Client: The target is an Enterobacteriaceae protein containing a hydroxyacylglutathione hydrolase C-terminal domain, and the binder is a nanobody.

Target sequence: SGGCGRLFEGTPSQMYQSLMKINSLPDDTLICCAHEYTLAIIKFALSILPHDSFINEYYRKVKELRVKKQMTLPVILKNERKINLFLRTEDIDLINEINKETILQQPEARFAWLRSKKDTF

Starting nanobody: QVQLQESGGGLVQAGGSLRLSCAASGSISSADGVGWYRQAPGKQREFVAISVGRYAMYAGSVKGRFTISRDNAKNTVYLQMNSLEPEDTAVYYCNVVIGLQEYWGQGTQVTVSA

This is the structural model for those sequences.
């Protein structure tokens, strides 16, 4: 594979289905990503959910590892589900944030909304 | 208040095609989402397709066979349905979301015979 960024190749519907397949894997599944990809995902996530405690603490840890030039924290799927908003389209905290602007009831619609926001990020 | 009117439903044999239209009484160019849902007798209404921004999203059961599109100049949303199956039989509803407001049509019947 070419890393986590390749998950967003193809049509949005194809990307959504691929992510849902990954989301069905065990919690301890290892996600191998470069530091830069993880930071980009975290920064986008915080642009939508700036007060999410897990994402903020995870961001602090990743920044510390980069300063020390150590490998990133191991990214298991359990943690990826919390920091990658494209995996949180059915999560109540994200739904409530989106609902401040629009009432997109389907997770597919929220996925597309996130994709549109990321395009201009 | 936006009013939505669906048309283009009917009876079609399996393998056939239909194009549904949804005419809106007002502008849909600022809509956050425009989409189609369907409801078979005795079942809950289910998602079919939605257009958000430049992206179209589909239910897994219709991906590859159905295409959503819209013509903002005509305030019309379309659903092109190809390779229809008896399981696609349902009342199809148009849905438009503008900000915090959600609008629904009255539906059009699609019946797919074996």

Where does it sit?

Consultant: On a mostly helical surface, including target P12 to Y16 and E108 to D119, plus the loop from T102 to Q106. Nanobody CDR2 faces the helices, while CDR1 and CDR3 meet the loop. Numbering is sequential along each chain, not an antibody scheme. All structures and binding effects here come from calculation rather than experiment.

Client: What does editing the nanobody with Y58D/E102R do?

Consultant: It is predicted to weaken binding greatly. Originally, Y58 in CDR2 makes a backbone hydrogen bond to target S13, and E102 in CDR3 hydrogen-bonds to target Q105. The variant has no reliable pose, so neither charge change can be singled out.

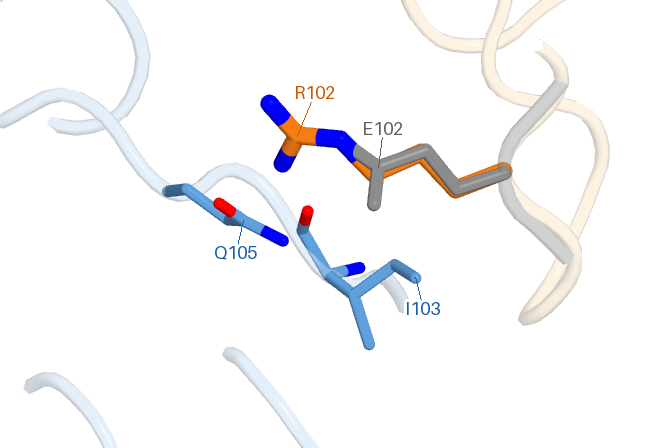
E102R near target I103 and Q105, laid onto the earlier pose, with the old side chain gray, the new one orange and target residues blue. The close-ups each come from a single predicted structure, whose polar contacts are dashed; only those that persist from model to model count as bonds in the text.

Client: And G53I/G99S?

Consultant: The modelled interaction gets much weaker, with no dependable pose. G53 only grazes target S116, while G99 hydrogen-bonds through its backbone to target T102 and I103. Either glycine may provide room or a backbone shape that side chains disturb.

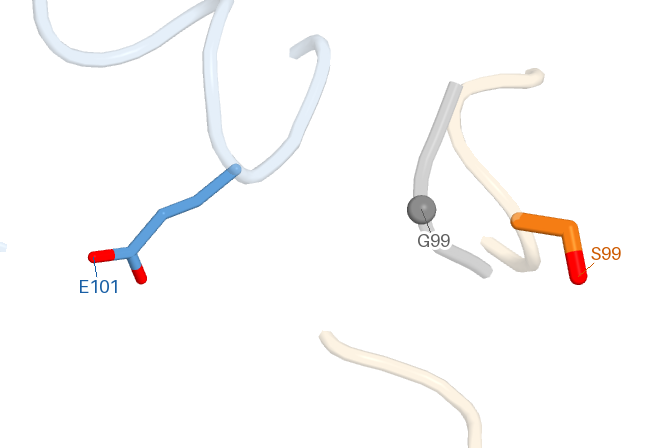
G99S beside target E101.

Client: How about D32N/L100K?

Consultant: That is predicted to be strongly beneficial, and becomes the best design so far. In CDR1, N32 still touches target T102 but loses the aspartate's hydrogen bond. In CDR3, the lysine trades leucine's contact with T102 for the target's own K100 and I103. Nanobody Y55 gains target A112, while V97 and G99 lose some loop contacts. Removing an acid and adding a base may suit nearby target E101, but neither edit is tested alone.

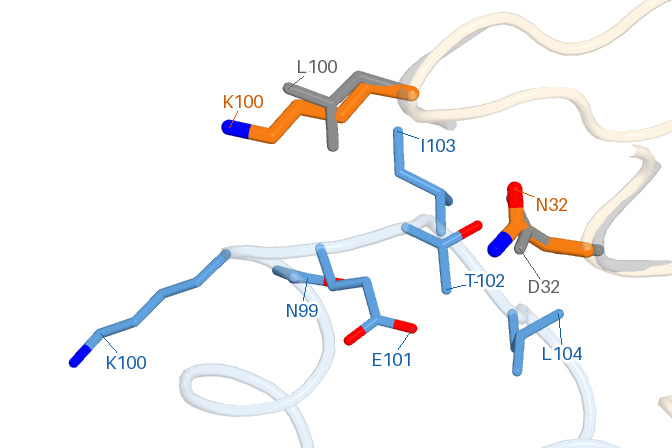
L100K and D32N with the target stretch from N99 to L104.

Client: With those carried forward, what about Y55N/A56Y?

Consultant: The pair is predicted to be highly deleterious. Y55 lies against target P12, A112, R115, S116 and D119. Asparagine retains only the P12 contact and the hydrogen bond to D119, and nanobody R54 loses its salt bridge to D119. Y56 adds little, so the missing ring at 55 is a plausible cause.

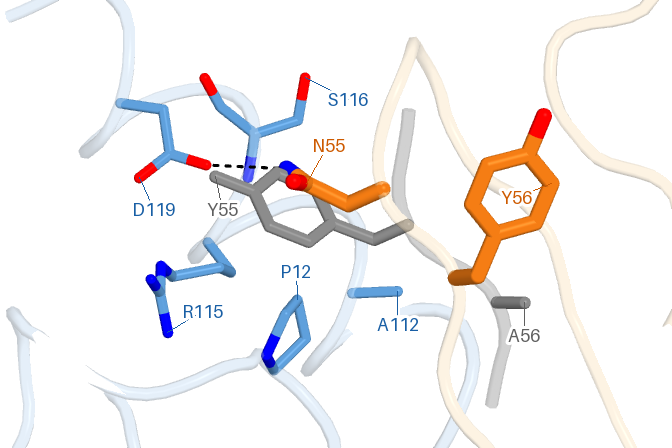
Y55N and A56Y with target P12, A112, R115, S116 and D119.

Client: What happens with N32T/I50Q?

Consultant: Predicted binding weakens sharply. T32 gains a hydrogen bond to target T102 and contact with L104, but Q50 merely brushes target A109, where isoleucine nestled. Framework residues Y37 and F47 also lose contacts. A polar amide may suit that nonpolar spot poorly.

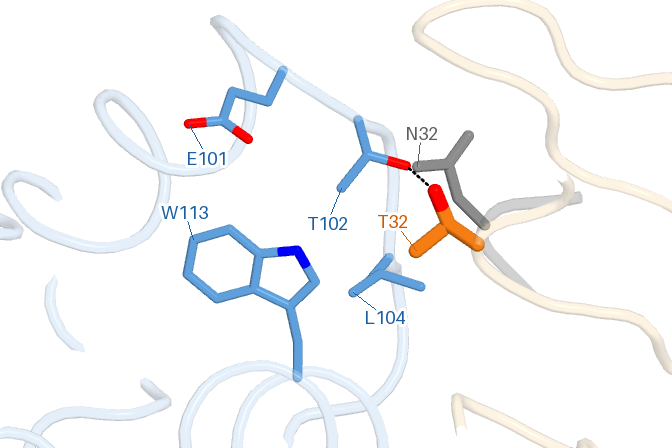
N32T with target E101, T102, L104 and W113.

Client: And I50M/V52R?

Consultant: The modelled interaction becomes far weaker, and no credible pose emerges. I50 and V52 both rest on target A109, with V52 also against A112 and W113. A long, charged arginine probably fits this hydrophobic patch badly, though methionine may contribute.

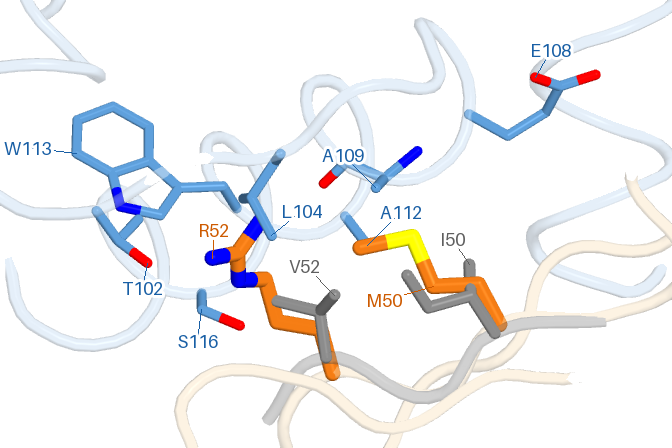
V52R and I50M laid onto the earlier pose, with target T102, L104, E108, A109, A112, W113 and S116.

Client: What of V52P/Y58Q?

Consultant: That is predicted to weaken binding severely, leaving the placement uncertain. Proline could distort the backbone that holds position 52 against target A109, A112 and W113. The effect of glutamine on the backbone bond to target S13 is unknown.

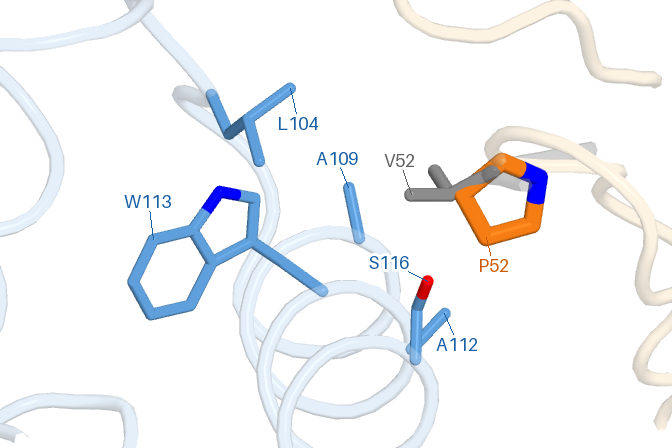
V52P with target L104, A109, A112, W113 and S116.

Client: How does M57F/E102Q fare?

Consultant: It is predicted to be very deleterious. F57 touches the same target residues as methionine: P12, S13, Y16, E108, F111 and A112. Q102 gains a hydrogen bond to the backbone of target I103. However, V52 loses target W113, and framework contacts with Q106 and E108 drop away. Perhaps the rigid ring shifts the nanobody where flexible methionine adapts.

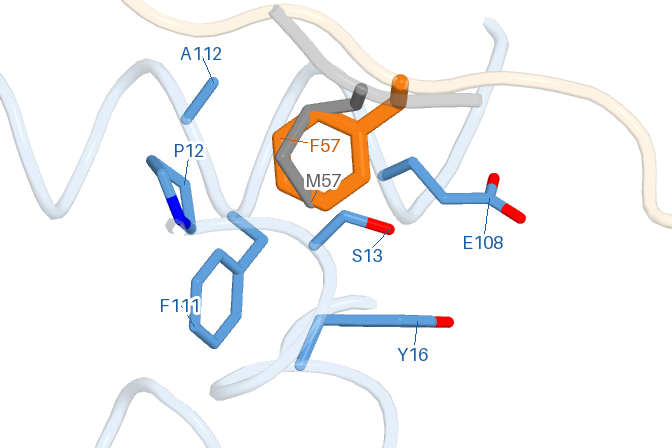
M57F with target P12, S13, Y16, E108, F111 and A112.

Client: And V97I/G99N in CDR3?

Consultant: Binding is predicted to weaken greatly, with no trustworthy pose. V97 only skims target T102 and I103, while G99 makes a backbone hydrogen bond to T102. Extra bulk might crowd that loop.

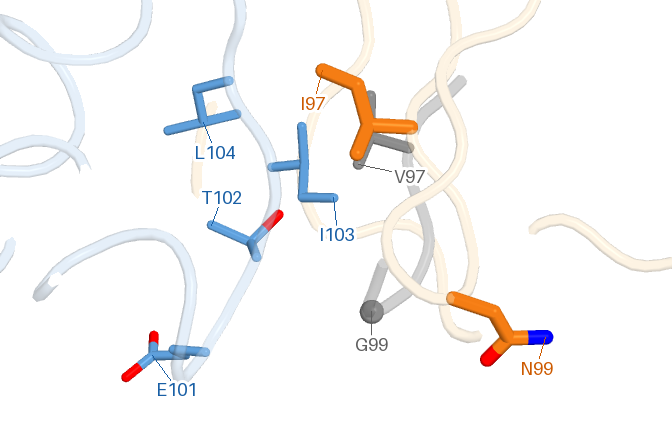
V97I and G99N with target E101, T102, I103 and L104.

Client: What about Y55K/G99S?

Consultant: The modelled interaction is much weaker, again without a settled pose. Lysine could in principle pair with target D119, but it lacks tyrosine's flat face and would sit near target R115. Every round replacing G99 loses the pose, though always alongside another edit.

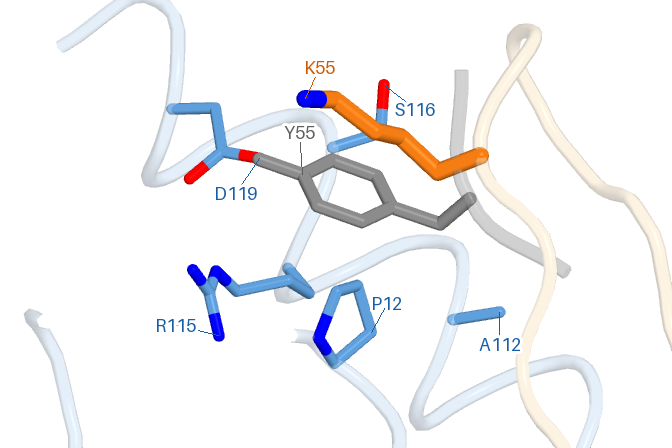
Y55K with target P12, A112, R115, S116 and D119.

Client: And A56P/Y58G?

Consultant: This is predicted to strengthen binding, making it the best design so far. P56, like alanine, hardly meets target P12 and S13. G58 keeps the backbone hydrogen bond to S13, which needs no side chain, and V52 gains target L104. Proline and glycine may settle CDR2 into a better shape, but the contacts explain little.

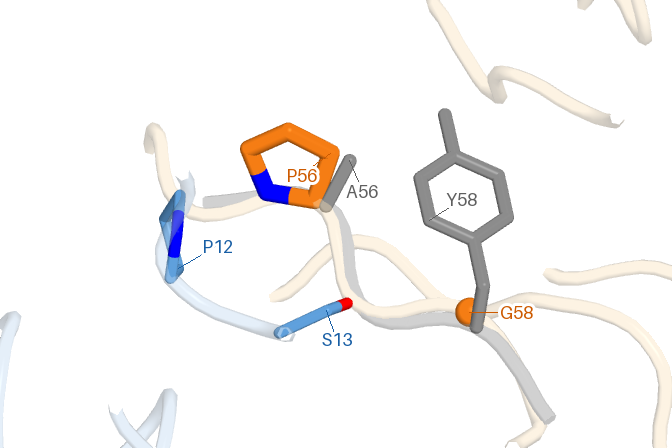
Y58G and A56P with target P12 and S13.

Client: Building on that, what does N32H/V52Y do?

Consultant: It is predicted to be markedly deleterious. H32 adds contact with target E101, and Y52 hydrogen-bonds to E101 and W113. Yet position 52 loses target A109, and M57 loses A112. The new polar bonds may not repay a poorer fit against the helix.

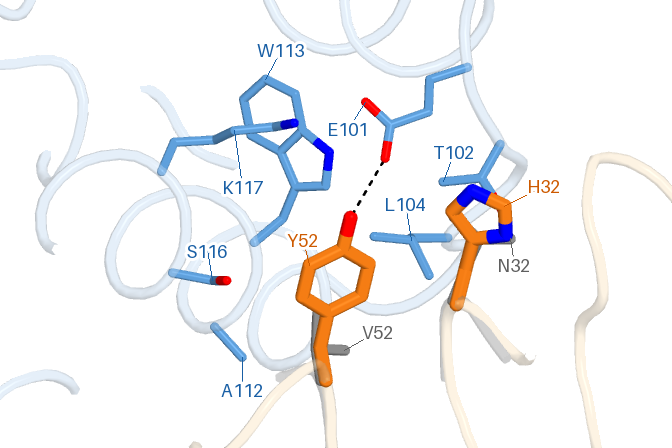
V52Y and N32H with target E101, T102, L104, A112, W113, S116 and K117.

Client: How about N32Y/Y55P?

Consultant: The modelled interaction gets weaker. Y32 gains a hydrogen bond to target E101, but P55 keeps only P12 from tyrosine's broad footprint and loses the bond to D119. V52 also leaves target L104 and A109. This again suggests that the ring at 55 matters.

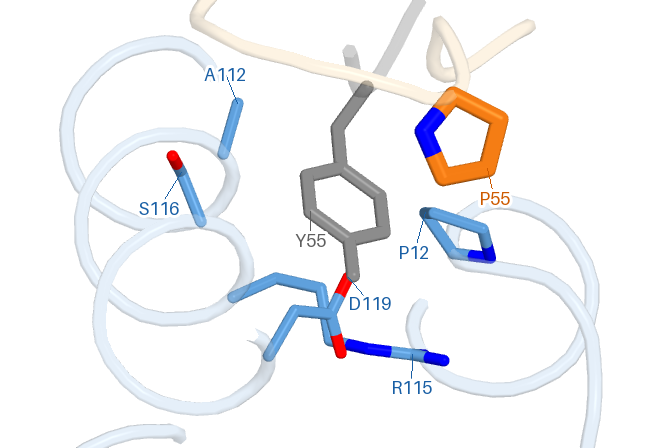
Y55P with target P12, A112, R115, S116 and D119.

Client: And V52I/P56A?

Consultant: Together they are predicted to weaken binding. I52 keeps target L104, A109 and A112 but loses W113, and M57 loses A112. A56 stays at the margin, like proline. Either the extra carbon at 52 or a looser loop could be responsible.

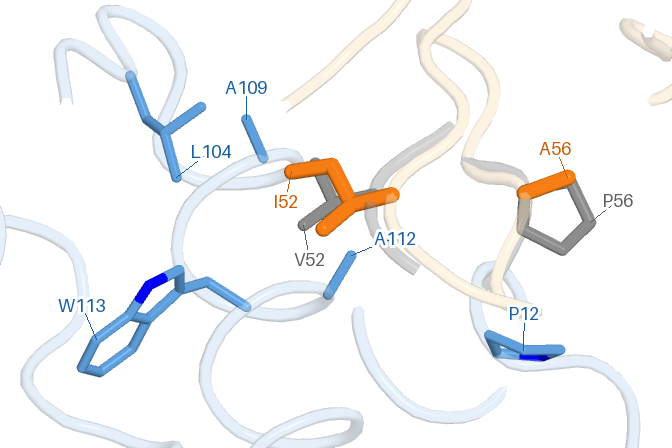
V52I and P56A with target P12, L104, A109, A112 and W113.

Client: What comes of N32L/E102D?

Consultant: A large predicted weakening. L32 still touches target T102, and D102 remains as marginal to target Q105 as glutamate was. I50 gains target E108 while M57 loses A112, but such small shifts do not explain the size of the drop.

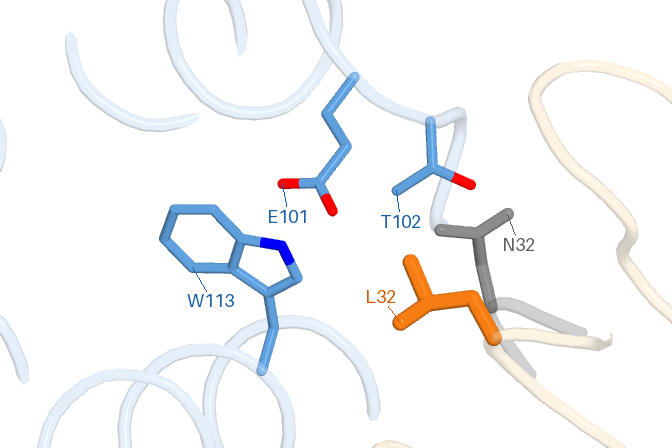
N32L with target E101, T102 and W113.

Client: And N32R/G58T?

Consultant: That is predicted to be deleterious. R32 forms a salt bridge with target E101 and reaches W113, but approaches target K117, where repulsion may offset the gain. T58 keeps the backbone bond to target S13, though it may restrict a shape that glycine allows.

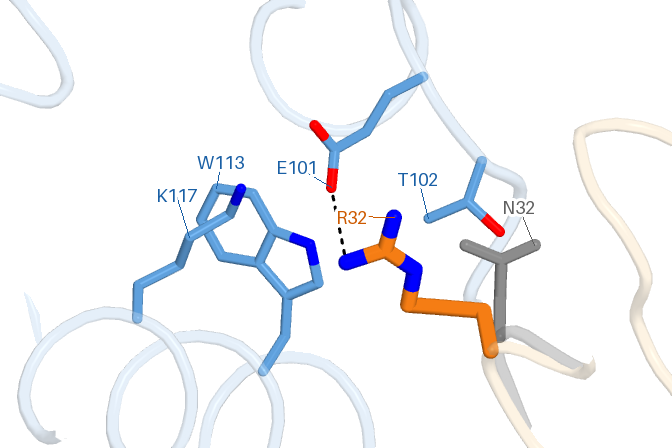
N32R with target E101, T102, W113 and K117.

Client: Which design is best overall?

Consultant: The one carrying D32N/A56P/Y58G/L100K. It is predicted to bind far more strongly than the start, with moderate confidence in the modelled interface.

Its sequence: QVQLQESGGGLVQAGGSLRLSCAASGSISSANGVGWYRQAPGKQREFVAISVGRYPMGAGSVKGRFTISRDNAKNTVYLQMNSLEPEDTAVYYCNVVIGKQEYWGQGTQVTVSA

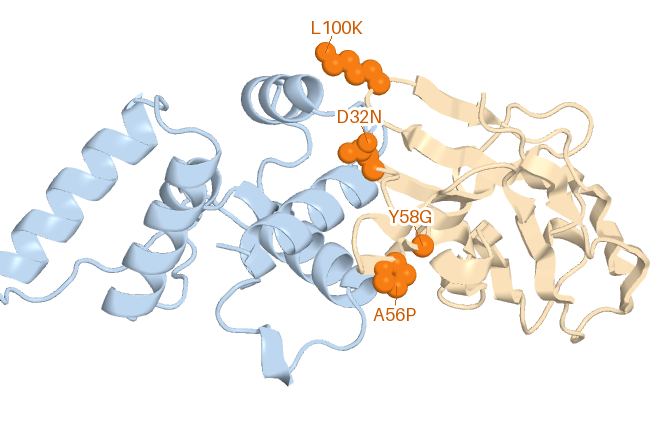
The whole final complex, with the target pale blue, the nanobody pale orange and side chains that differ from the start as orange spheres.

Client: So what does this target want from a binder?

Consultant: The predictions favor a close-fitting CDR2, although paired edits leave each preference an inference. That means compact, hydrophobic V52 against target L104, A109, A112 and W113, with I50 on A109 and flexible M57 between the helices. Y55 supplies a broad ring and a hydrogen bond to target D119, which also pairs with R54. P56 with G58 suits the backbone bond to target S13, and framework F47 rests on target Q106 and E108.

At the target loop, they favor small, neutral N32 and the backbone of G99, both meeting T102. The nanobody's K100 touches target K100 and I103 and hydrogen-bonds to the backbone of target N99.

They disfavor enlarging position 52, making 50 polar, removing the ring at 55 or adding a side chain at 99. Above all, avoid trading that close fit for an extra hydrogen bond or salt bridge, since several variants gain one and are still predicted to bind more weakly.